Target, a type II toxin-antitoxin system RelE/ParE family toxin from Prevotellaceae (possibly a single domain): MKNWNAEYEKIRHRLEMMPTGYPFVPELQKWQKYRGAIIMKNFKIIYFYDEDSNLVRIVDLWDMRQDPRKLNMRARRIERKEYH

Starting binder, a nanobody of 125 residues, numbered sequentially rather than by an antibody scheme: QVQLQESGGGTVQPGGSLKLSCSAAPEQIERLSDMGWFRQAPGQEREFVAGIHLILGLTYYADSVKGRFTISRDNAMNAVYLQMNSVKAEDTAVYYCAAQGEFVLGPRSYRYPYWGQGTQVTVSS

A model of the two together, with the target as the first chain:
């Protein structure tokens, strides 16, 4: 619990300096935009970087121990929100 | 464009407890990344109290309220709460709910485009 904020602050600082510094999420390859930063061993912060607006948008916190097909379903819901 | 509604304000004795809530329509809350509470006492600048990252679940507190206030989220109720315990006279203020939708980083103090109308909290003997 105490380590979540510290680990997030490190990730946040890296995103400030280099928004594209984390790799693409293979399970979300078809959208060609989602990147992931591992936090607290088993979780992945899912985000994308919009170059035109210079914005990082954090869209999900994913427990990597779950079935990857569930991540695709969550991404489809995120895509509907982003295009509305 | 986001409409935030606060409730739960009122009068409470020193050392007592009070719970504030802030809600938005479900479709509006899904577009938010952060929600938080600010407060303003008469003659003072508005100050940050507590915030929560709606995606990551991380919570943040001003030093003056750490250990006494707790921010939380209820997904089923589309609401964010501020539990105020061990209240002091200096906690007397109008409390505002605020929210952000998109930003490069997690919560940044004081860059919130959406604001509620405020709810009065008065700590009195």
């Amino acid at each position: 619990m105490k380590n979540w904020n510290a680990e997030y602050e490190k990730i946040r600082h890296r995103l400030e300096m280099m928004p594209t510094g984390y790799p693409f999420v293979p399970e979300l390859q078809k959208w060609q935009k989602y990147r992931g930063a591992i936090i607290m061993k088993n979780f992945k912060i899912i985000y994308f970087y919009d170059e035109d607006s210079n914005l990082v948008r954090i869209v999900d916190l994913w427990d990597m121990r779950q079935d990857p097909r569930k991540l695709n379903m969550r991404a489809r819901r995120i895509e509907r929100k982003e295009y509305h | 464009q986001v409409q935030l509604q606060e409730s739960g304000g009122g009068t409470v004795q020193p050392g007592g407890s009070l719970k504030l809530s802030c809600s938005a329509a479900p479709e509006q809350i899904e577009r938010l990344s952060d929600m938080g509470w600010f407060r303003q006492a008469p003659g003072q600048e508005r100050e940050f109290v507590a915030g929560i990252h709606l995606i990551l679940g991380l919570t943040y507190y001003a030093d003056s309220v750490k250990g006494r206030f707790t921010i939380s989220r209820d997904n089923a109720m589309n609401a964010v709460y501020l539990q105020m315990n061990s209240v002091k006279a200096e906690d007397t203020a109008v409390y505002y709910c605020a929210a952000q939708g998109e930003f490069v980083l997690g919560p940044r103090s004081y860059r919130y485009p959406y604001w509620g109308q405020g709810t009065q909290v008065t700590v009195s003997s």

The site spanned a target helix bearing Trp4, Asn5, Tyr8 and Glu16, and a strand running through Leu55 to Leu61. The binder's CDR2 lay against Tyr8 and the Ile58 end of that strand, while CDR3 met its Leu55 end. All structures and binding outcomes here were computed, and none came from an assay.

The first variant, His53Val, replaced a CDR2 histidine that rested on target Ile58. With this edit applied, contact with the target was predicted to weaken, and the starting design remained the running best. No reliable placement emerged, perhaps because a short, branched valine could not cover the surface that the ring had.

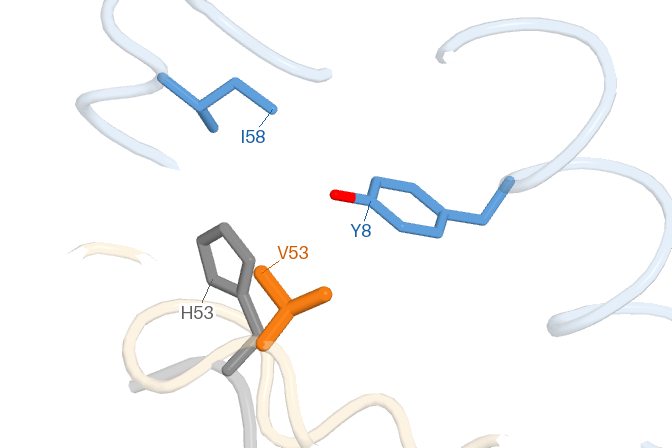
His53Val near target Tyr8 and Ile58, with the old side chain gray, the new one orange and target residues blue. Dashes in these pictures mark polar contacts in a single prediction; the description keeps to bonds found in a majority of the models.

Leu56Trp enlarged a CDR2 leucine nestled among target Tyr8, Ile45, Ile58 and Leu61. This variant's predicted bond with the target was weaker than the running best's, and the edit was dropped. Its position was uncertain, but the indole was probably too bulky for that hydrophobic pocket.

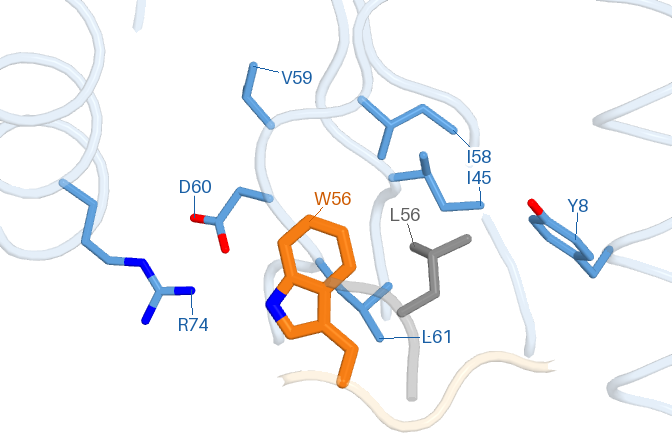
Leu56Trp among target Tyr8, Ile45, Ile58 and Leu61.

Arg31Gly removed a CDR1 side chain that only grazed target Lys81 and His84. Judged against the running best, the modeled hold was looser, so arginine stayed. The variant found no dependable pose. Such marginal contacts hardly explained the loss, though glycine may have made the loop too flexible.

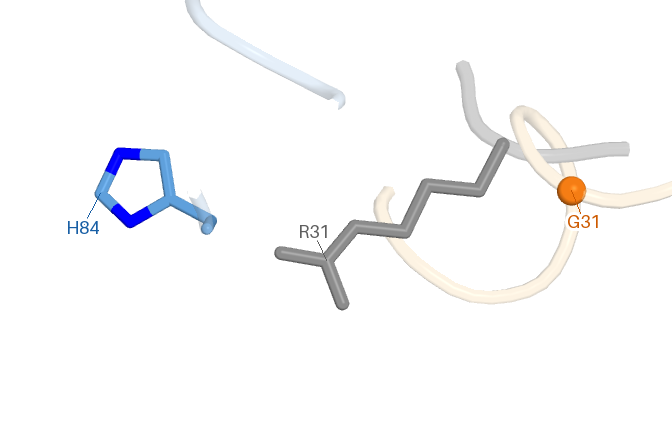
Arg31Gly near target His84.

Phe103Trp/Val104Leu enlarged neighboring CDR3 residues. The phenylalanine had brushed target Leu55 and Val56, and the valine had packed against both. The pair appeared in the model to enhance binding, and it became the running best. Trp103 settled on target Leu55, while Leu104 reached Arg12, Leu15, Glu16 and Val56. Binder Glu30 lost target Lys81, and binder Leu105 lost its packing on Glu16. Fuller coverage between helix and strand plausibly outweighed these losses, though neither edit could be credited separately.

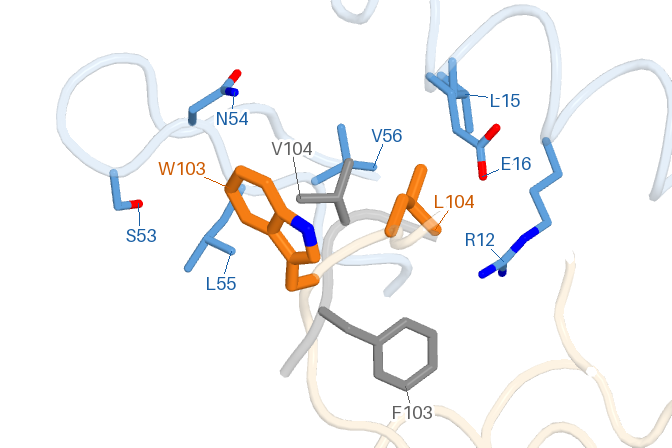
Phe103Trp/Val104Leu beside target Arg12, Leu15, Glu16, Leu55 and Val56.

Tyr60Thr/Glu102Phe came next. In CDR2, Tyr60 had lain against target Asn5 and Tyr8 and hydrogen-bonded to Glu9; in CDR3, Glu102 had formed a salt bridge with target Arg57. Carrying both edits, the binder had a far weaker predicted interaction than the running best, and they were discarded. It could not be placed with confidence. Losing the ring, the charge or both could have been responsible.

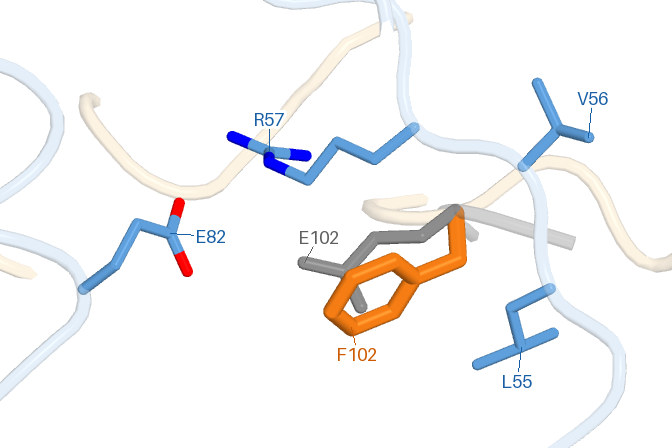
Glu102Phe near target Leu55, Val56, Arg57 and Glu82.

Leu58Phe altered the CDR2 residue lying against target Trp4 and Tyr8. For predicted binding, this was a large step backward from the running best, and leucine was retained. No convincing arrangement was found. Aromatic neighbors might seem to invite another ring, but a rigid phenyl group probably fitted their spacing less well than leucine.

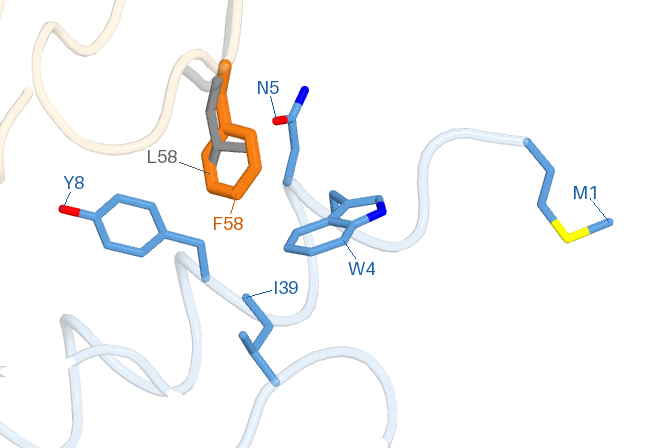
Leu58Phe beside target Trp4, Asn5 and Tyr8.

Ile55Arg/Arg108Asn changed a CDR2 isoleucine lying along target Ile58, Val59 and Asp60, and a CDR3 arginine close to the like-charged target Arg12. With these edits, contact was expected to weaken sharply, and neither was kept. The pose was unresolved. Any relief of repulsion at position 108 may have been swamped by disrupted packing at 55.

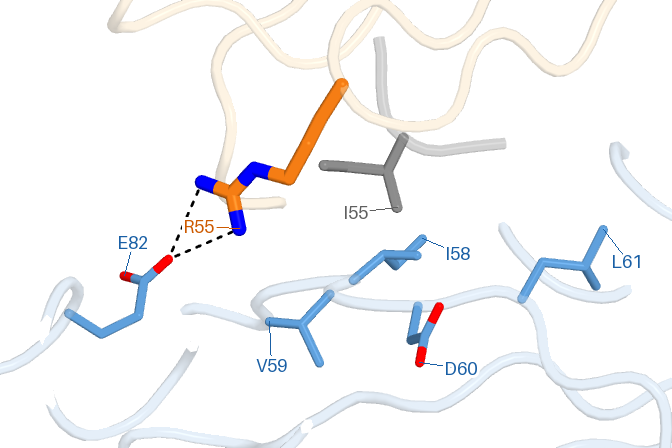
Ile55Arg beside target Ile58, Val59, Asp60 and Leu61.

Leu104Glu/Leu105Asn made two CDR3 leucines polar. Leu104 had covered target Arg12, Leu15, Glu16 and Val56, whereas Leu105 had only skimmed Arg12 and Glu16. The variant's computed bond was much weaker than that of the running best, which stood. No trustworthy pose resulted. Polar groups were probably costly to bury against target Leu15 and Val56, and Glu16 may have repelled the new glutamate.

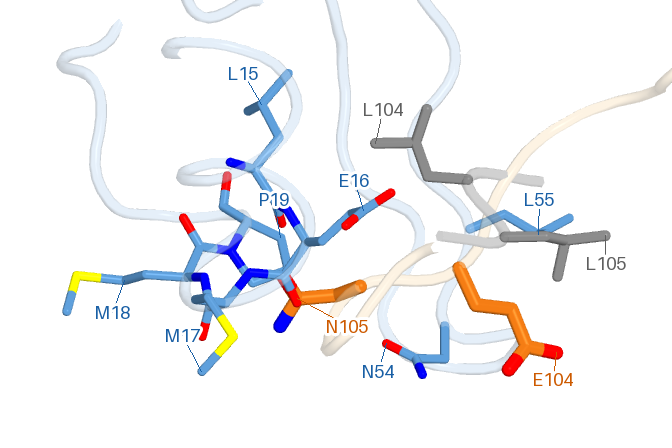
Leu104Glu/Leu105Asn, overlaid on the earlier pose, near target Leu15, Glu16, Pro19 and Asn54.

Ile55Val/Leu104Ala trimmed the binder's contact with target Ile58 through Asp60, along with the leucine bridging target Leu15 and Val56. Against the running best, the predicted hold was far looser, and both edits were set aside. The binder had no well-defined position, possibly because both loops had given up hydrophobic surface at once.

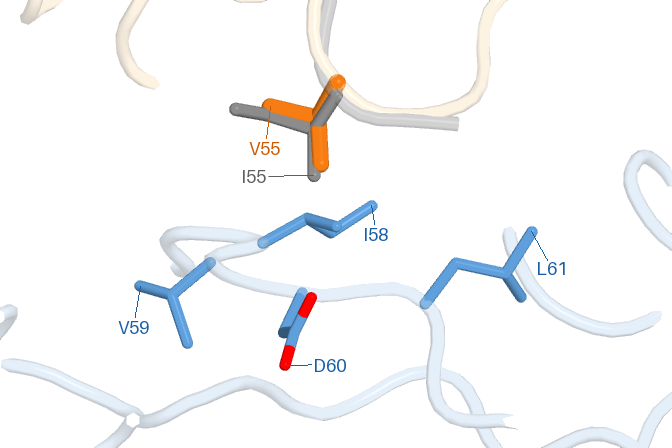
Ile55Val along target Ile58, Val59, Asp60 and Leu61.

Arg31Gln/Tyr60Ser replaced an arginine that now formed a salt bridge with target Glu82, though close to Arg57, and the tyrosine touching target Asn5, Tyr8 and Glu9. As modeled, the pair appeared to impair binding severely and was not adopted. Its placement was unreliable. Both positions had also been edited in earlier losses, so the blame could not be divided.

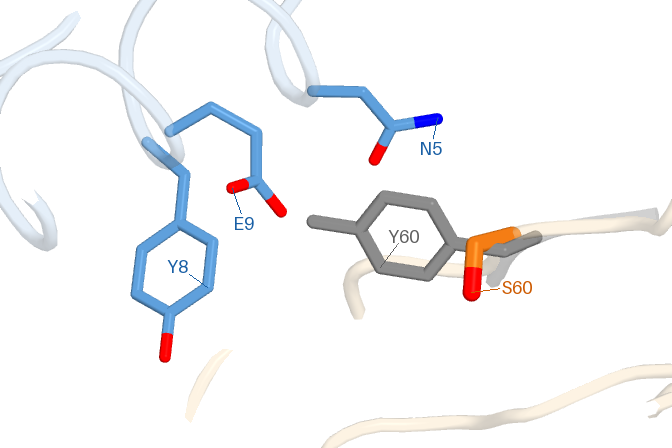
Tyr60Ser near target Asn5, Tyr8 and Glu9.

Ile55Arg was then made alone, again replacing the isoleucine on target Ile58, Val59 and Asp60. The binder's predicted interaction was far weaker than the running best's, and isoleucine stayed. Although no pose was secure, this edit was evidently enough to explain the loss seen alongside Arg108Asn. The strand seemed to favor compact hydrophobic packing over a long charged chain, despite the nearby aspartate.

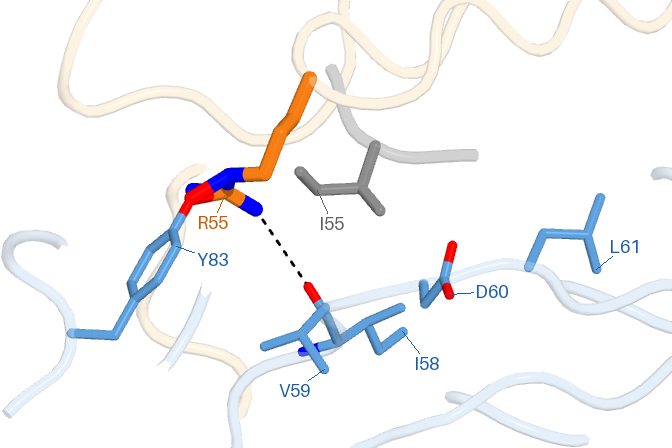
Ile55Arg near target Ile58, Asp60, Leu61 and Tyr83.

Ile55Phe/Leu104Phe put rings in place of the isoleucine on the target strand and the leucine against target Arg12, Leu15, Glu16 and Val56. In computed binding this was a major step backward, leaving the running best unchanged. The model settled on no clear complex. Either ring could have crowded its neighbors despite preserving hydrophobic character.

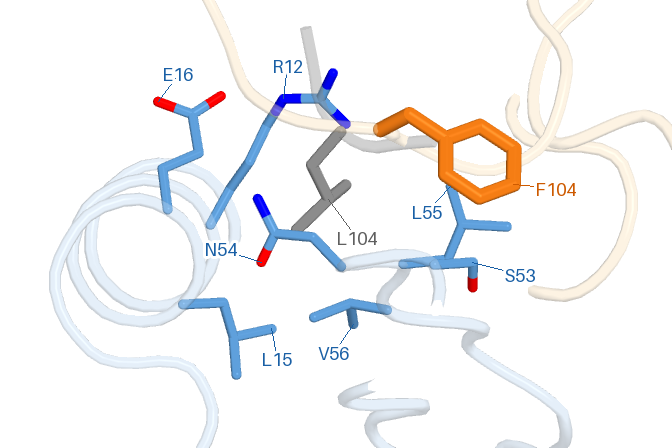
Leu104Phe, overlaid on the earlier pose, near target Arg12, Leu15, Glu16 and Val56.

Glu102Asp/Leu104Val shortened the acid paired with target Arg57 and restored the original valine where leucine had met target Arg12, Leu15, Glu16 and Val56. With both applied, contact was predicted to strengthen, making this the running best. Asp102 kept the salt bridge and packed against target Leu55, while Val104 only brushed Ser53, Asn54 and Leu55. Binder Trp103 left target Leu55 for Arg12, Leu15 and Glu16. The loop had apparently shifted, letting the larger tryptophan take over the leucine's patch, although the two edits' shares were not separable.

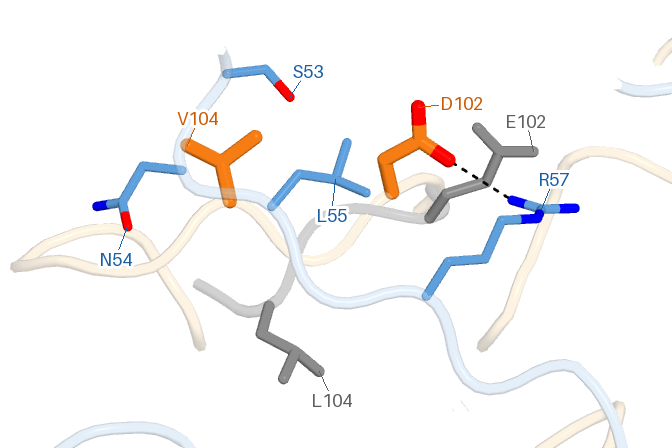
Glu102Asp/Leu104Val, with the old binder overlaid on the new pose, beside target Ser53, Asn54, Leu55 and Arg57.

Thr59Glu/Asp102Ala changed a CDR2 threonine with a backbone hydrogen bond to target Asn5, and the aspartate contacting target Leu55 and Arg57. The variant's modeled bond was far weaker than the running best's, and it was abandoned. Glu59 made only glancing contact with Asn5. Ala102 touched Leu55 and Arg57 but could form no salt bridge. New backbone hydrogen bonds linking binder Arg31 and Gly101 to target Arg57 apparently did not make up for the lost polar contacts.

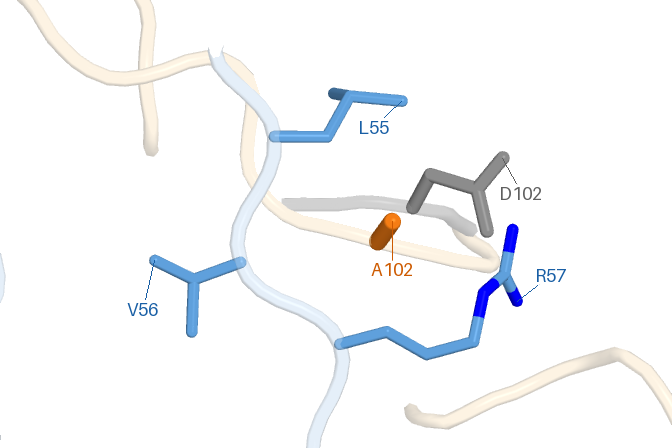
Asp102Ala beside target Leu55, Val56 and Arg57.

Leu56Tyr returned to the leucine enclosed by target Tyr8, Ile45, Ile58 and Leu61. Compared with the running best, the predicted hold was much looser, so leucine remained. No credible pose was obtained. As with tryptophan, the ring probably overfilled the pocket, and a buried hydroxyl may have added to the cost.

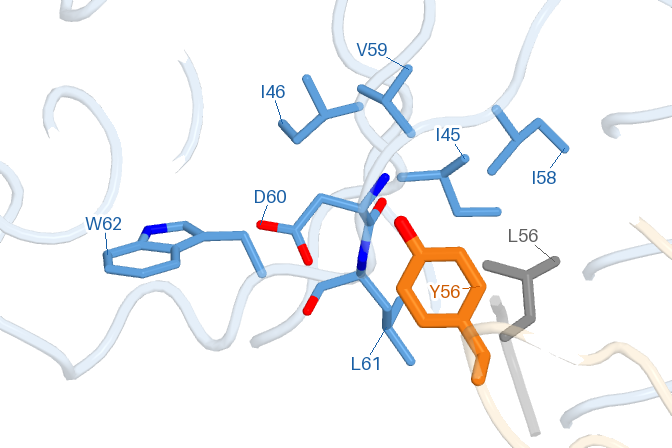
Leu56Tyr, overlaid on the earlier pose, near target Ile45, Ile58 and Leu61.

Asp34Glu lengthened a CDR1 acid that had no consistent contact with the target. In the model it appeared to enhance binding, and it was carried forward as the running best. Glu34 formed a salt bridge with target Arg12, presumably because the extra methylene brought its carboxylate within reach. Binder Leu105 also exchanged packing on target Asn54 for a backbone hydrogen bond to it.

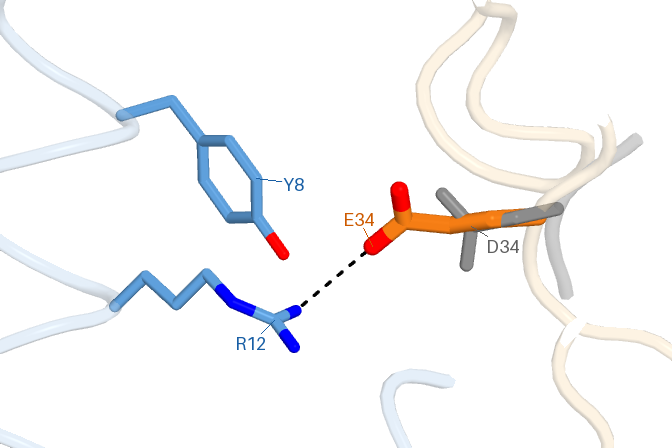
Asp34Glu near target Tyr8 and Arg12.

Leu56Tyr/Arg111Tyr combined the pocket edit with replacement of a CDR3 arginine that paired with target Glu9 and lay against Arg12 despite their like charges. Carrying both, the binder was predicted to interact far more weakly than the running best, and neither was retained. Its position was indeterminate. Since Leu56Tyr had already caused a large loss alone, little could be learned about Arg111.

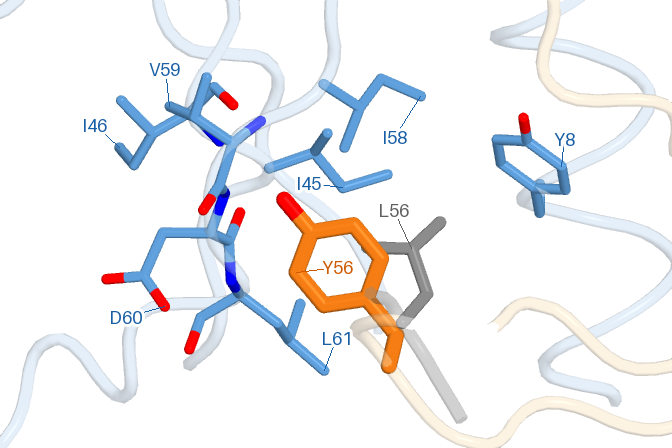
Leu56Tyr, overlaid on the earlier pose, among target Tyr8, Ile45, Ile58 and Leu61.

Tyr60Phe/Leu105Met altered a tyrosine that by now packed only on target Asn5, and a leucine that touched target Glu16, Pro19 and Val56 and made backbone hydrogen bonds with Asn54. For predicted binding, the pair was a step backward and was not kept. Phe60 added target Tyr8, while Met105 preserved the leucine's contacts and added packing on Asn54. Binder Glu34, Gln100 and Asp102 gained contacts with target Tyr8, Arg12 and Arg57, respectively, though Trp103 lost Glu16. These mostly added contacts did not account for the decline.

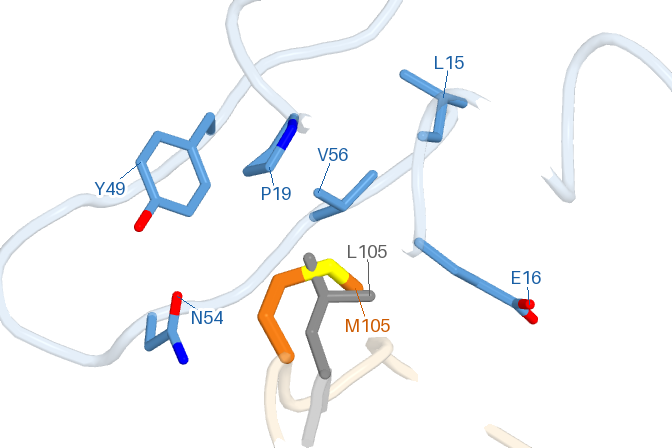
Leu105Met near target Glu16, Pro19, Asn54 and Val56.

Leu56Tyr was tried alone on the design containing Glu34, where the leucine still sat among target Tyr8, Ile45, Ile58 and Leu61. With it applied, contact was again expected to weaken greatly, and the running best stood. The pose remained uncertain, consistent with a pocket too tight for a ring.

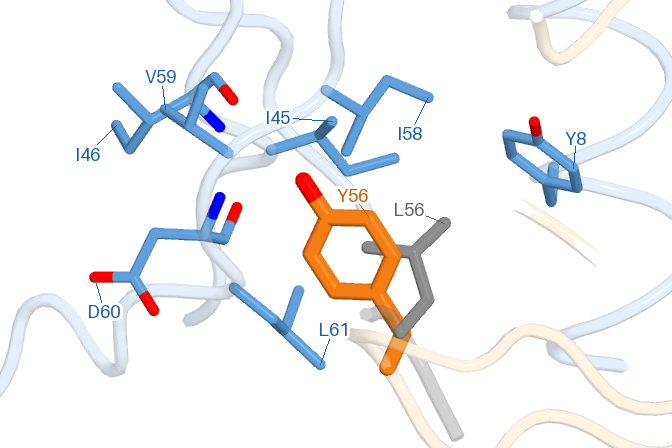
Leu56Tyr, overlaid on the earlier pose, beside target Tyr8, Ile45, Ile58 and Leu61.

The overall best design carried Asp34Glu/Glu102Asp/Phe103Trp, with position 104 back at valine. Its predicted binding was far better than the starting design's, although confidence in its interface was only moderate.

Final sequence: QVQLQESGGGTVQPGGSLKLSCSAAPEQIERLSEMGWFRQAPGQEREFVAGIHLILGLTYYADSVKGRFTISRDNAMNAVYLQMNSVKAEDTAVYYCAAQGDWVLGPRSYRYPYWGQGTQVTVSS

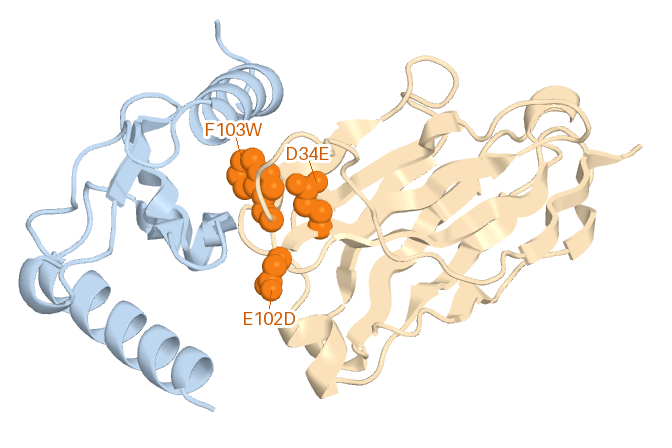
The final complex, with the target pale blue, the binder pale orange and side chains differing from the start shown as orange spheres.

The predictions favored leaving the binder's CDR2 as it began. That meant His53 against target Tyr8 and Ile58, isoleucine at 55 along the strand, leucine at 56 in the hydrophobic pocket and leucine at 58 against target Trp4 and Tyr8. Binder Thr59 and Tyr60 held target Asn5, though neither was edited alone.

In CDR3, they favored tryptophan at 103 across target Arg12, Leu15, Glu16 and Val56, with valine beside it at 104 once aspartate occupied 102. Backbone hydrogen bonds joined binder Trp103 to target Val56 and binder Leu105 to target Asn54. Around this packing, the preferred design paired charges: binder Glu34 with target Arg12, Asp102 with target Arg57, and Arg111 with target Glu9. Of those three positions, only 34 was edited in isolation.

The clearest things to avoid, by prediction, were aromatic rings at binder positions 56 and 58, arginine at 55, valine at 53 and glycine at 31. Removing the acid at 102, shrinking Tyr60 and making 104 and 105 polar were also disfavored, though only in combined edits.